User: The target is a lipocalin-like domain-containing protein from Christiangramia: MVRKIIYISLIASLMIYCSSDDSEELLITVDIEQGLLGEWHVESDCHRTHIWTFYDDGRFGYTFNNTTNIGSYSLSERNLTTRGFNDIGGGENNYTIMVLTQERLELDDKADFGIDYKLVRTCD

The starting binder is a nanobody: QVQLVESGGGLVQAGGSLRLSCAASGRTSSFARMGWFRQAPGKEREFVAVVARIGGLTDYAHSVKGRFTISRDNAKNTVYLQMNSLKPEDTAVYYCAVSGSGSGGKRELYWGQGTQVTVSS

The two are predicted to dock like this:
């Protein structure tokens, strides 16, 4: 598999550069820190409550069904680290943000035994 | 301590199917991730598939997508790998792997002893 990564600069926060249609593409169309904030639904699990929440005070919320766990997150450019419980049972998880738009967040898990996440603001 | 019991390996013709099982037991009643790796002769161990305990999310190596299906039974702490449309390239020792709740530190994997899968032409 050939993976092409086209980095879209966020200078001016609104510049968009569309990639060719390879398998995985880097697509950042909003400011990362501001664009990450708020609620994101796990796209493959929209039939139930499965939500990641990033708060502006560094808290990370993970809601599955009727249970919410609170941890923390940190950002360094496209590197997202979450700490505390999520669907893998807690601890530290390290992701690369591959897609961040007003509607989509896609995370590549850096761990060999990791799970990549596709999240959306609104379930269809 | 965590114990992993693998089963379901064997010899099968190309185009055939096998189902691997791995029952996990030990110090916890739940394992956050369960999955499979494989190692072909002369190659490094490679990721095959993983399934999360909560939400049932899955991921697959590109080489097996559409042919292999991973699932788990949380009540039995057992993970399954349904392998369809097998190719000679799938010949390997398949290792079950599980991870615990790695709060506060590195994620730890526990490994089974492996089961041989051989796909003949």
């Amino acid at each position: 598999m050939v993976r092409k990564i086209i980095y879209i600069s966020l200078i001016a926060s609104l510049m968009i550069y569309c990639s060719s249609d390879d398998s995985e593409e880097l697509l950042i169309t909003v400011d990362i820190e501001q664009g990450l904030l708020g609620e994101w639904h796990v796209e493959s699990d929209c039939h139930r409550t499965h939500i990641w929440t990033f708060y502006d005070d560094g808290r990370f919320g993970y809601t599955f069904n009727n249970t919410t766990n609170i941890g923390s997150y940190s950002l360094s450019e496209r590197n997202l680290t979450t700490r505390g419980f999520n669907d893998i049972g807690g601890g530290e998880n390290n992701y690369t943000i591959m897609v961040l738009t007003q509607e989509r967040l896609e995370l590549d898990d850096k761990a060999d035994f990791g799970i990549d996440y596709k999240l959306v603001r609104t379930c269809d | 301590q965590v114990q992993l019991v693998e089963s379901g390996g064997g010899l099968v013709q190309a185009g055939g199917s096998l189902r691997l099982s791995c029952a996990a037991s030990g110090r916890t009643s739940s394992f956050a991730r369960m999955g499979w790796f494989r190692q072909a002769p002369g190659k490094e161990r490679e990721f095959v598939a993983v399934v999360a305990r909560i939400g049932g999310l899955t991921d697959y190596a590109h080489s097996v997508k559409g042919r292999f299906t991973i699932s788990r039974d949380n009540a039995k702490n057992t993970v399954y790998l349904q392998m369809n449309s097998l190719k000679p390239e799938d010949t390997a020792v398949y290792y079950c792997a599980v991870s615990g709740s790695g709060s506060g530190g590195k994620r730890e994997l526990y490994w089974g002893q492996g089961t041989q899968v051989t796909v003949s032409s």

Where does it sit?

Expert: It covers several target strands and the loops around D87 and F113. Binder R33, F37, F47, V50, A97 and L109 surround target F113, while binder R33 and R107 form salt bridges with target D109. CDR2 reaches target V42, R48, F64 and Y117.

All structures and binding effects here are inferred by computation, not observed. Numbering runs sequentially along each chain, without an antibody scheme. Each trial modifies the best design so far, the incumbent.

User: Trial 1 makes the replacements R53→E and S101→L. What happens?

Expert: Binder R53 only grazes target D87, as S101 does target G89. The pair is predicted to weaken binding, so the starting design stays. No reliable pose emerges. Glutamate may repel target D87, but the two effects cannot be separated.

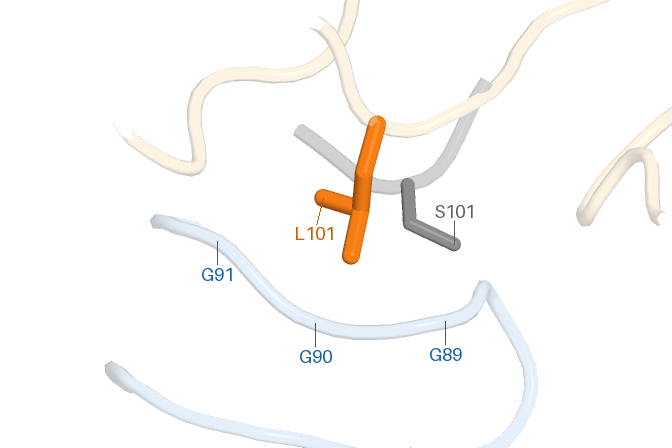
S101→L overlaid on the earlier design's pose near target G89, G90 and G91, with the old side chain gray, the new one orange and target residues blue. Only one of the repeated predictions is pictured each time, with dashes for its possible hydrogen bonds; the description keeps to bonds found in a majority of the models.

User: What about R33→L with L109→I in trial 2?

Expert: In CDR1, R33 pairs with target D109 and lies against F113 and I115. In CDR3, L109 touches target F113. This variant is predicted to bind far better and becomes the incumbent. Both new side chains meet target F113, and L33 also reaches target G89. Binder A32 gains contact with target D87, binder R53 forms a salt bridge to it, and binder L57 meets target I115. A less polar pocket may seat the phenylalanine better, though neither replacement earns the credit alone.

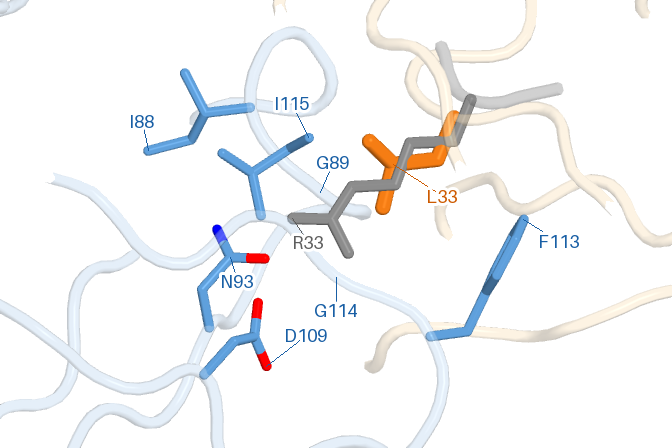
R33→L beside target G89, D109, F113 and I115.

User: Trial 3 is S99→K. How does it fare?

Expert: S99 in CDR3 hydrogen-bonds to the target's G89 backbone and touches its F113. Lysine is predicted to be damaging and is dropped. It still meets F113, but the hydrogen bond goes, along with those from binder S101 and G105 to target N86 and E92. A long side chain probably disturbs the fit between the loops.

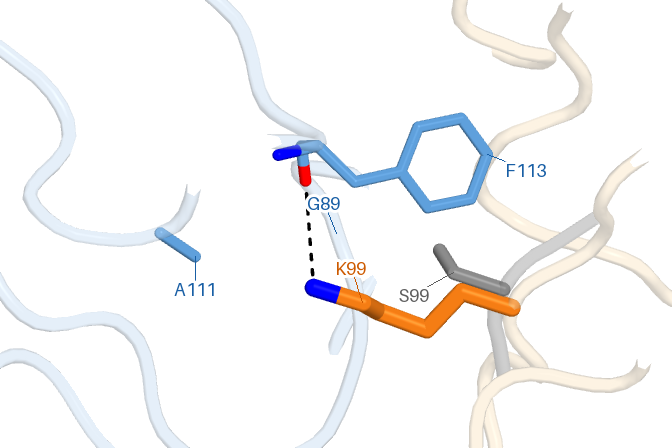
S99→K with target G89, A111 and F113.

User: And G100→V in trial 4?

Expert: G100 in CDR3 lightly brushes target G89 and G90. Valine is predicted to be tolerated, with essentially no change, so the incumbent keeps glycine. The valine only skims target G90, which suggests it finds little surface to bury.

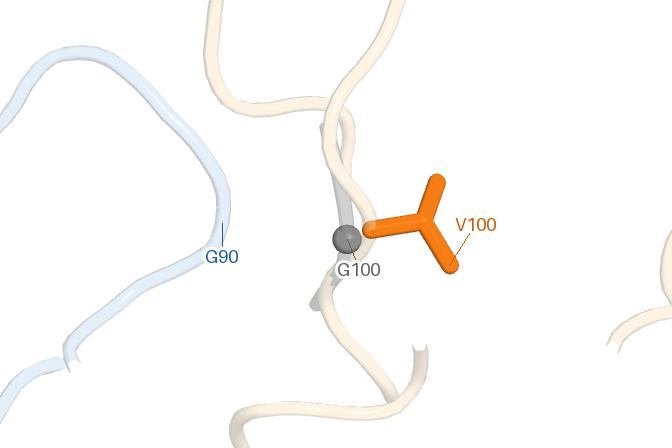
G100→V next to target G90.

User: Trial 5 combines A32→L and R53→W. What follows?

Expert: Binder A32 rests on target D87 and G89, and binder R53 pairs with that aspartate. The combination is predicted to diminish binding and is not kept. L32 contacts target I88 and G89, while W53 hardly reaches D87, and binder S99 loses its hydrogen bond. Losing the salt bridge is a plausible cost, though the larger leucine may contribute.

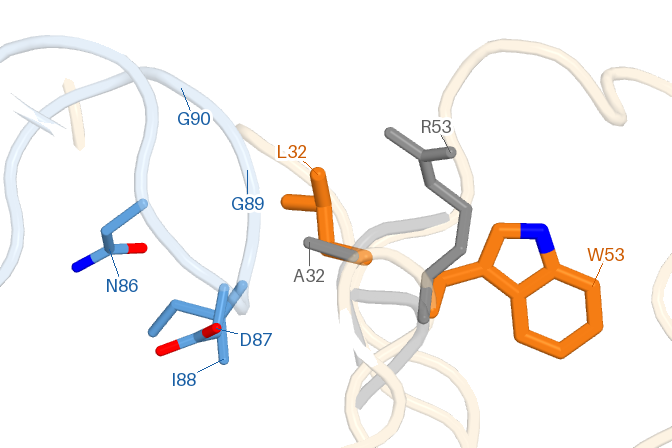
A32→L and R53→W near target D87, I88 and G89.

User: What do G55→Y and S99→K do in trial 6?

Expert: The backbone of G55 in CDR2 hydrogen-bonds to target R48, while binder S99 holds target G89 and F113. Together the replacements are predicted to be very harmful, and the incumbent stands. The pose shifts, with Y55 against target Y62, F64 and F85, and K99 bonded to the target's F113 backbone. Binder A32 and L33 lose target G89. The loss exceeds that from lysine alone, suggesting that tyrosine adds strain despite its aromatic contacts.

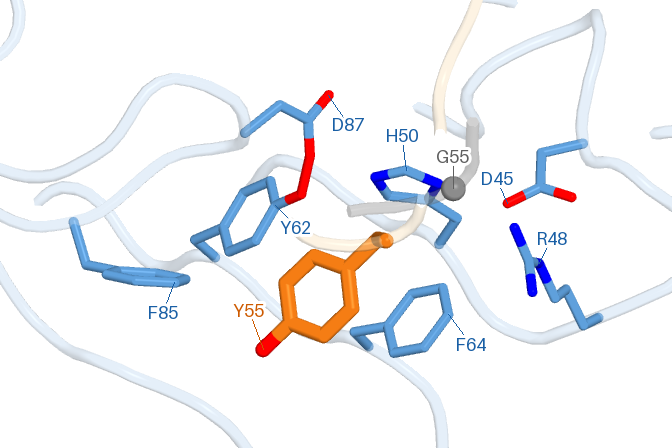
G55→Y among target R48, Y62, F64 and F85.

User: Trial 7 pairs D59→F with G100→V. What is the result?

Expert: D59 in CDR2 touches target I115 and hydrogen-bonds to the backbone of target D116, despite their like charges. Binder G100 makes only glancing contact. The variant is predicted to bind worse and is set aside. F59 lies against D116 without the hydrogen bond, and V100 remains marginal. Since the valine alone is predicted to be harmless, the lost bond at 59 is the likelier cause.

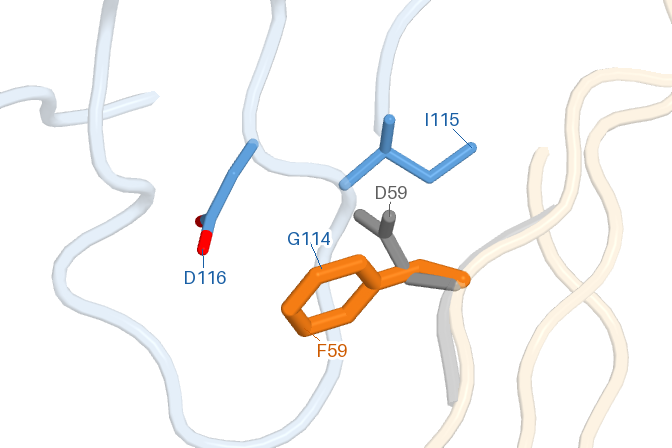
D59→F beside target G114, I115 and D116.

User: How about G55→D in trial 8?

Expert: Binder G55 offers its backbone hydrogen bond to target R48. Aspartate is predicted to weaken binding, so glycine stays. D55 keeps that bond and adds others to target H50 and Y62. However, binder I54 loses target F64, binder L57 loses target V42, and binder S99 loses its bond to target G89. Making room for a side chain seems to cost more than the new bonds return.

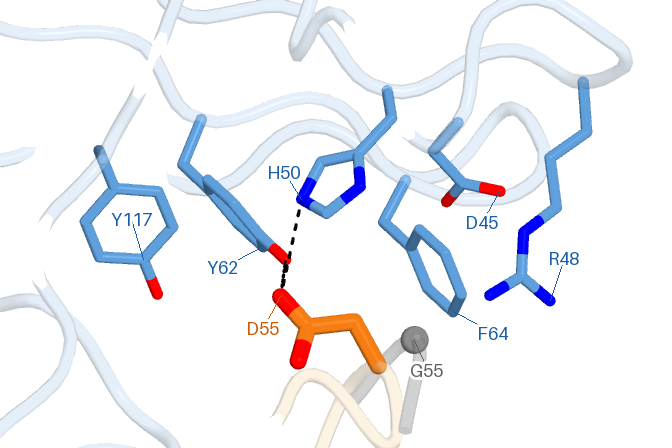
G55→D with target R48, H50, Y62 and F64.

User: Trial 9 is D59→I. What does it do?

Expert: Binder D59 touches target I115 and bonds to the target's D116 backbone. The replacement is predicted to be harmful and is discarded. Isoleucine retains the I115 contact, but its side chain cannot hydrogen-bond. That bond apparently matters more than relief from charge repulsion.

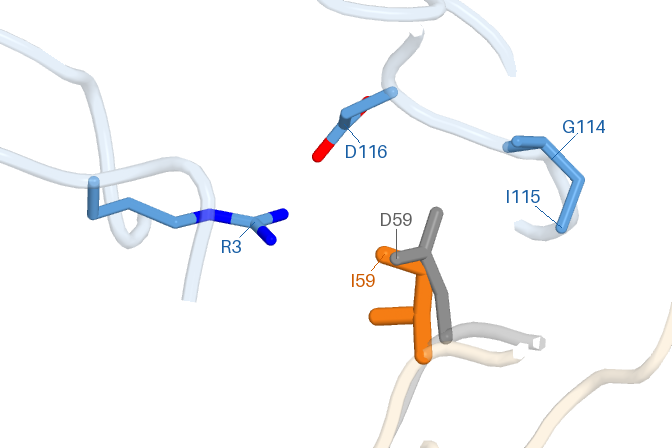
D59→I near target I115 and D116.

User: And trial 10, A97→Y?

Expert: A97, at the base of CDR3, sits against target F113. Tyrosine is predicted to diminish binding sharply, leaving the incumbent in place. It still touches F113, but the pose moves, separating binder V50 from that ring and binder L57 from target I115. The pocket probably lacks room for another ring.

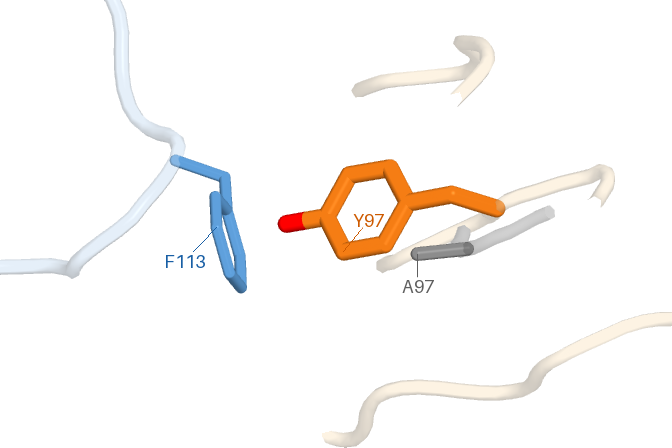
A97→Y beside target F113.

User: Trial 11 makes S101→T and R107→S. What happens?

Expert: Binder S101 hydrogen-bonds to target N86. Binder R107 forms a salt bridge with target D109 and hydrogen bonds with target G90, N93 and F113. This CDR3 pair is predicted to be damaging and is not carried forward. Neither new residue keeps a stable contact, and the salt bridge from binder R53 also disappears. Losing arginine's reach and charge is a likely reason, but its share is not isolated.

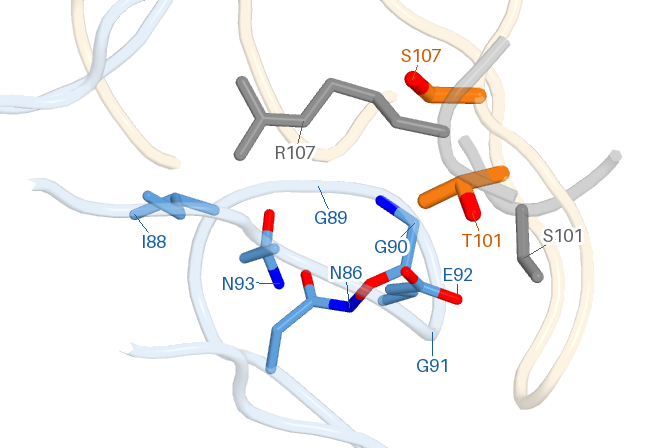
R107→S and S101→T near target N86, G89, G90 and N93.

User: What about A52→Y in trial 12?

Expert: A52 in CDR2 lies against target I115. With tyrosine, the nanobody is predicted to bind far worse, so alanine remains. The variant cannot be placed reliably, which leaves crowding as only a guess.

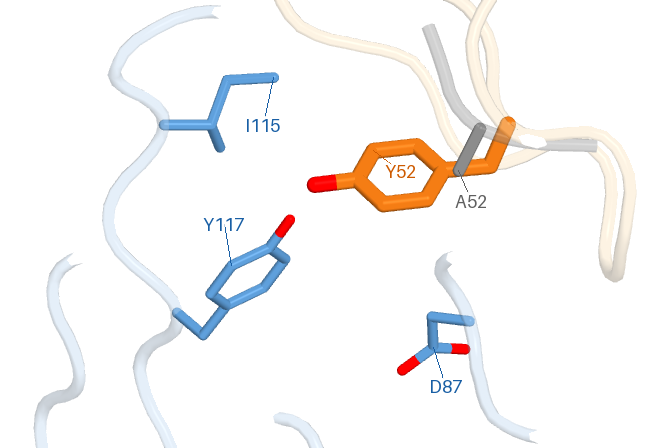
A52→Y with target D87, I115 and Y117.

User: Trial 13 is D59→E. How does it fare?

Expert: Binder D59 contacts target I115 and bonds to the backbone of target D116, close to its negative charge. Glutamate is predicted to strengthen binding, and this variant becomes the incumbent. E59 preserves both interactions and also rests against D116, although the like charges remain close and binder S101 loses its bond to target N86. The extra methylene may improve packing while keeping the hydrogen-bond acceptor that phenylalanine and isoleucine lack.

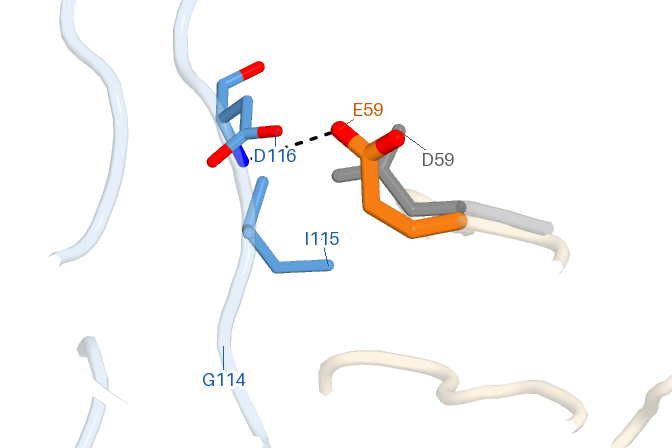
D59→E beside target G114, I115 and D116.

User: What do A32→L and G55→Y do in trial 14?

Expert: Binder A32 touches target D87 and G89, and binder G55 bonds to target R48. The pair is predicted to weaken binding greatly and is dropped. L32 meets target I88 and G89, while Y55 keeps the backbone bond and contacts target H50, Y62 and Y117. The pose shifts, and binder L33, F37 and A52 lose target G89, D112 and I115, respectively. Bulk at either position could be responsible.

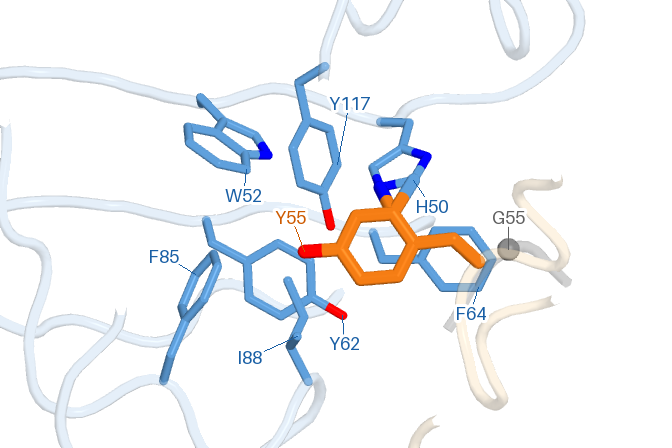
G55→Y among target H50, Y62 and Y117.

User: Trial 15 puts S99→K into the incumbent carrying E59. What follows?

Expert: Binder S99 still bonds to the target's G89 backbone and touches its F113. Here lysine is predicted to be severely damaging, so serine stays. K99 keeps only the F113 contact. Binder G105 and K106 lose their hydrogen bond and salt bridge to target E92, again suggesting that lysine unsettles CDR3.

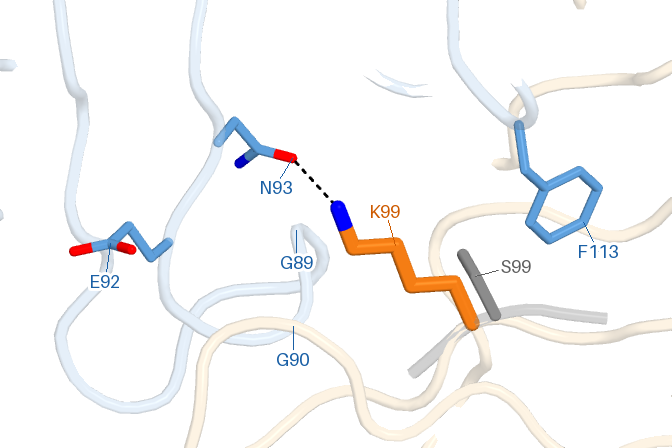
S99→K with target G89, E92 and F113.

User: And G55→Y with S99→K on this incumbent, in trial 16?

Expert: Binder G55 and S99 hydrogen-bond to target R48 and G89, respectively. The variant is predicted to bind much worse and is rejected. No dependable pose is available to explain why, though the result agrees with trial 6.

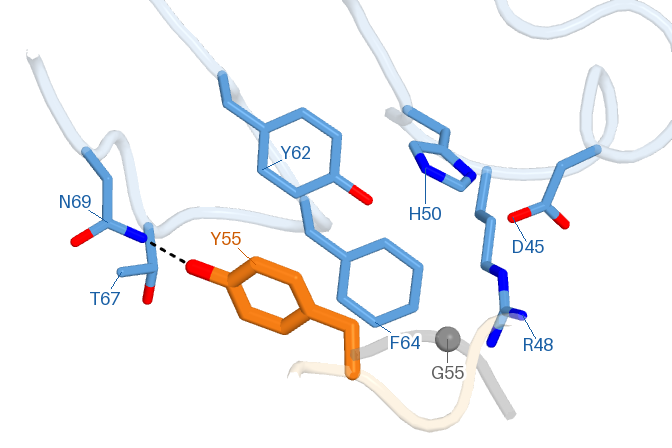
G55→Y near target R48, H50, Y62 and F64.

User: Trial 17 is V50→D. What does it do?

Expert: V50 in CDR2 lines the pocket for target F113. Aspartate is predicted to be highly harmful, and the incumbent is unchanged. There is no trustworthy pose, but burying a charge beside a phenyl ring would probably be costly.

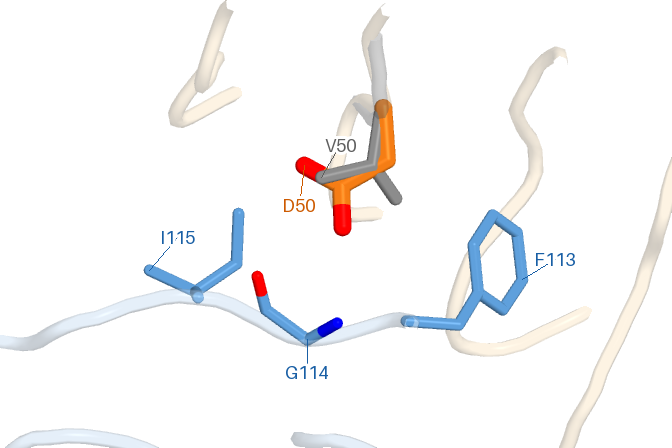
V50→D overlaid on the earlier design's pose, with target F113, G114 and I115.

User: How about R53→W with S99→R in trial 18?

Expert: Binder R53 pairs with target D87, and binder S99 engages target G89 and F113. These replacements are predicted to diminish binding greatly and are not kept. W53 has no lasting contact. R99 gains a salt bridge to target D109 and a bond to the target's F113 backbone, but binder positions 32, 33 and 99 all lose target G89. The gains probably cannot offset a looser hold on that loop, though neither replacement is tested alone.

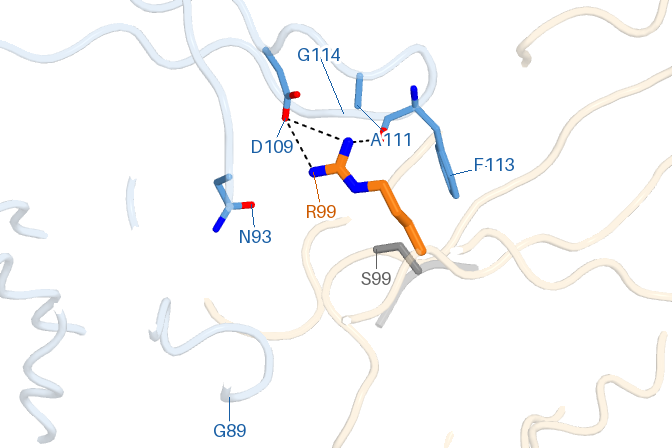
S99→R among target G89, D109, A111 and F113.

User: Which design is best overall?

Expert: The incumbent from trial 13, carrying R33→L, D59→E and L109→I, is predicted to bind far better than the start, with moderate confidence in its modelled interface.

Its sequence is: QVQLVESGGGLVQAGGSLRLSCAASGRTSSFALMGWFRQAPGKEREFVAVVARIGGLTEYAHSVKGRFTISRDNAKNTVYLQMNSLKPEDTAVYYCAVSGSGSGGKREIYWGQGTQVTVSS

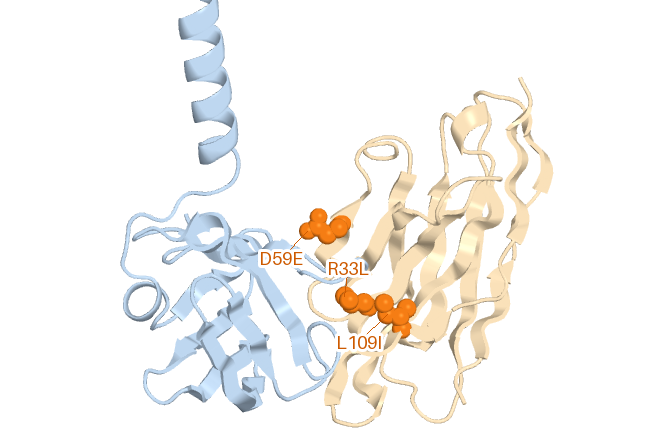
The whole final complex, with the target pale blue, the binder pale orange and side chains that differ from the start as orange spheres.

User: What does this target want from a binder?

Expert: The predictions favor a nonpolar pocket around target F113, built from binder L33, F37, F47, V50, a small A97 and I109. Beside it, binder A52 and L57 cover target I115.

They also favor polar anchors around that pocket. Binder R53, K106 and R107 supply positive charges for target D87, E92 and D109, respectively. A small serine at binder 99 bonds to the target's G89 backbone, and a carboxylate at binder 59, preferably glutamate, bonds to its D116 backbone.

The predictions argue against aspartate at binder 50, tyrosine at 52 or 97, hydrophobic residues at 59, long basic residues at 99, and giving up glycine at 55 for aspartate or tyrosine. New contacts at 55 and 99 repeatedly come at the expense of existing ones, so the predictions favor keeping both positions small.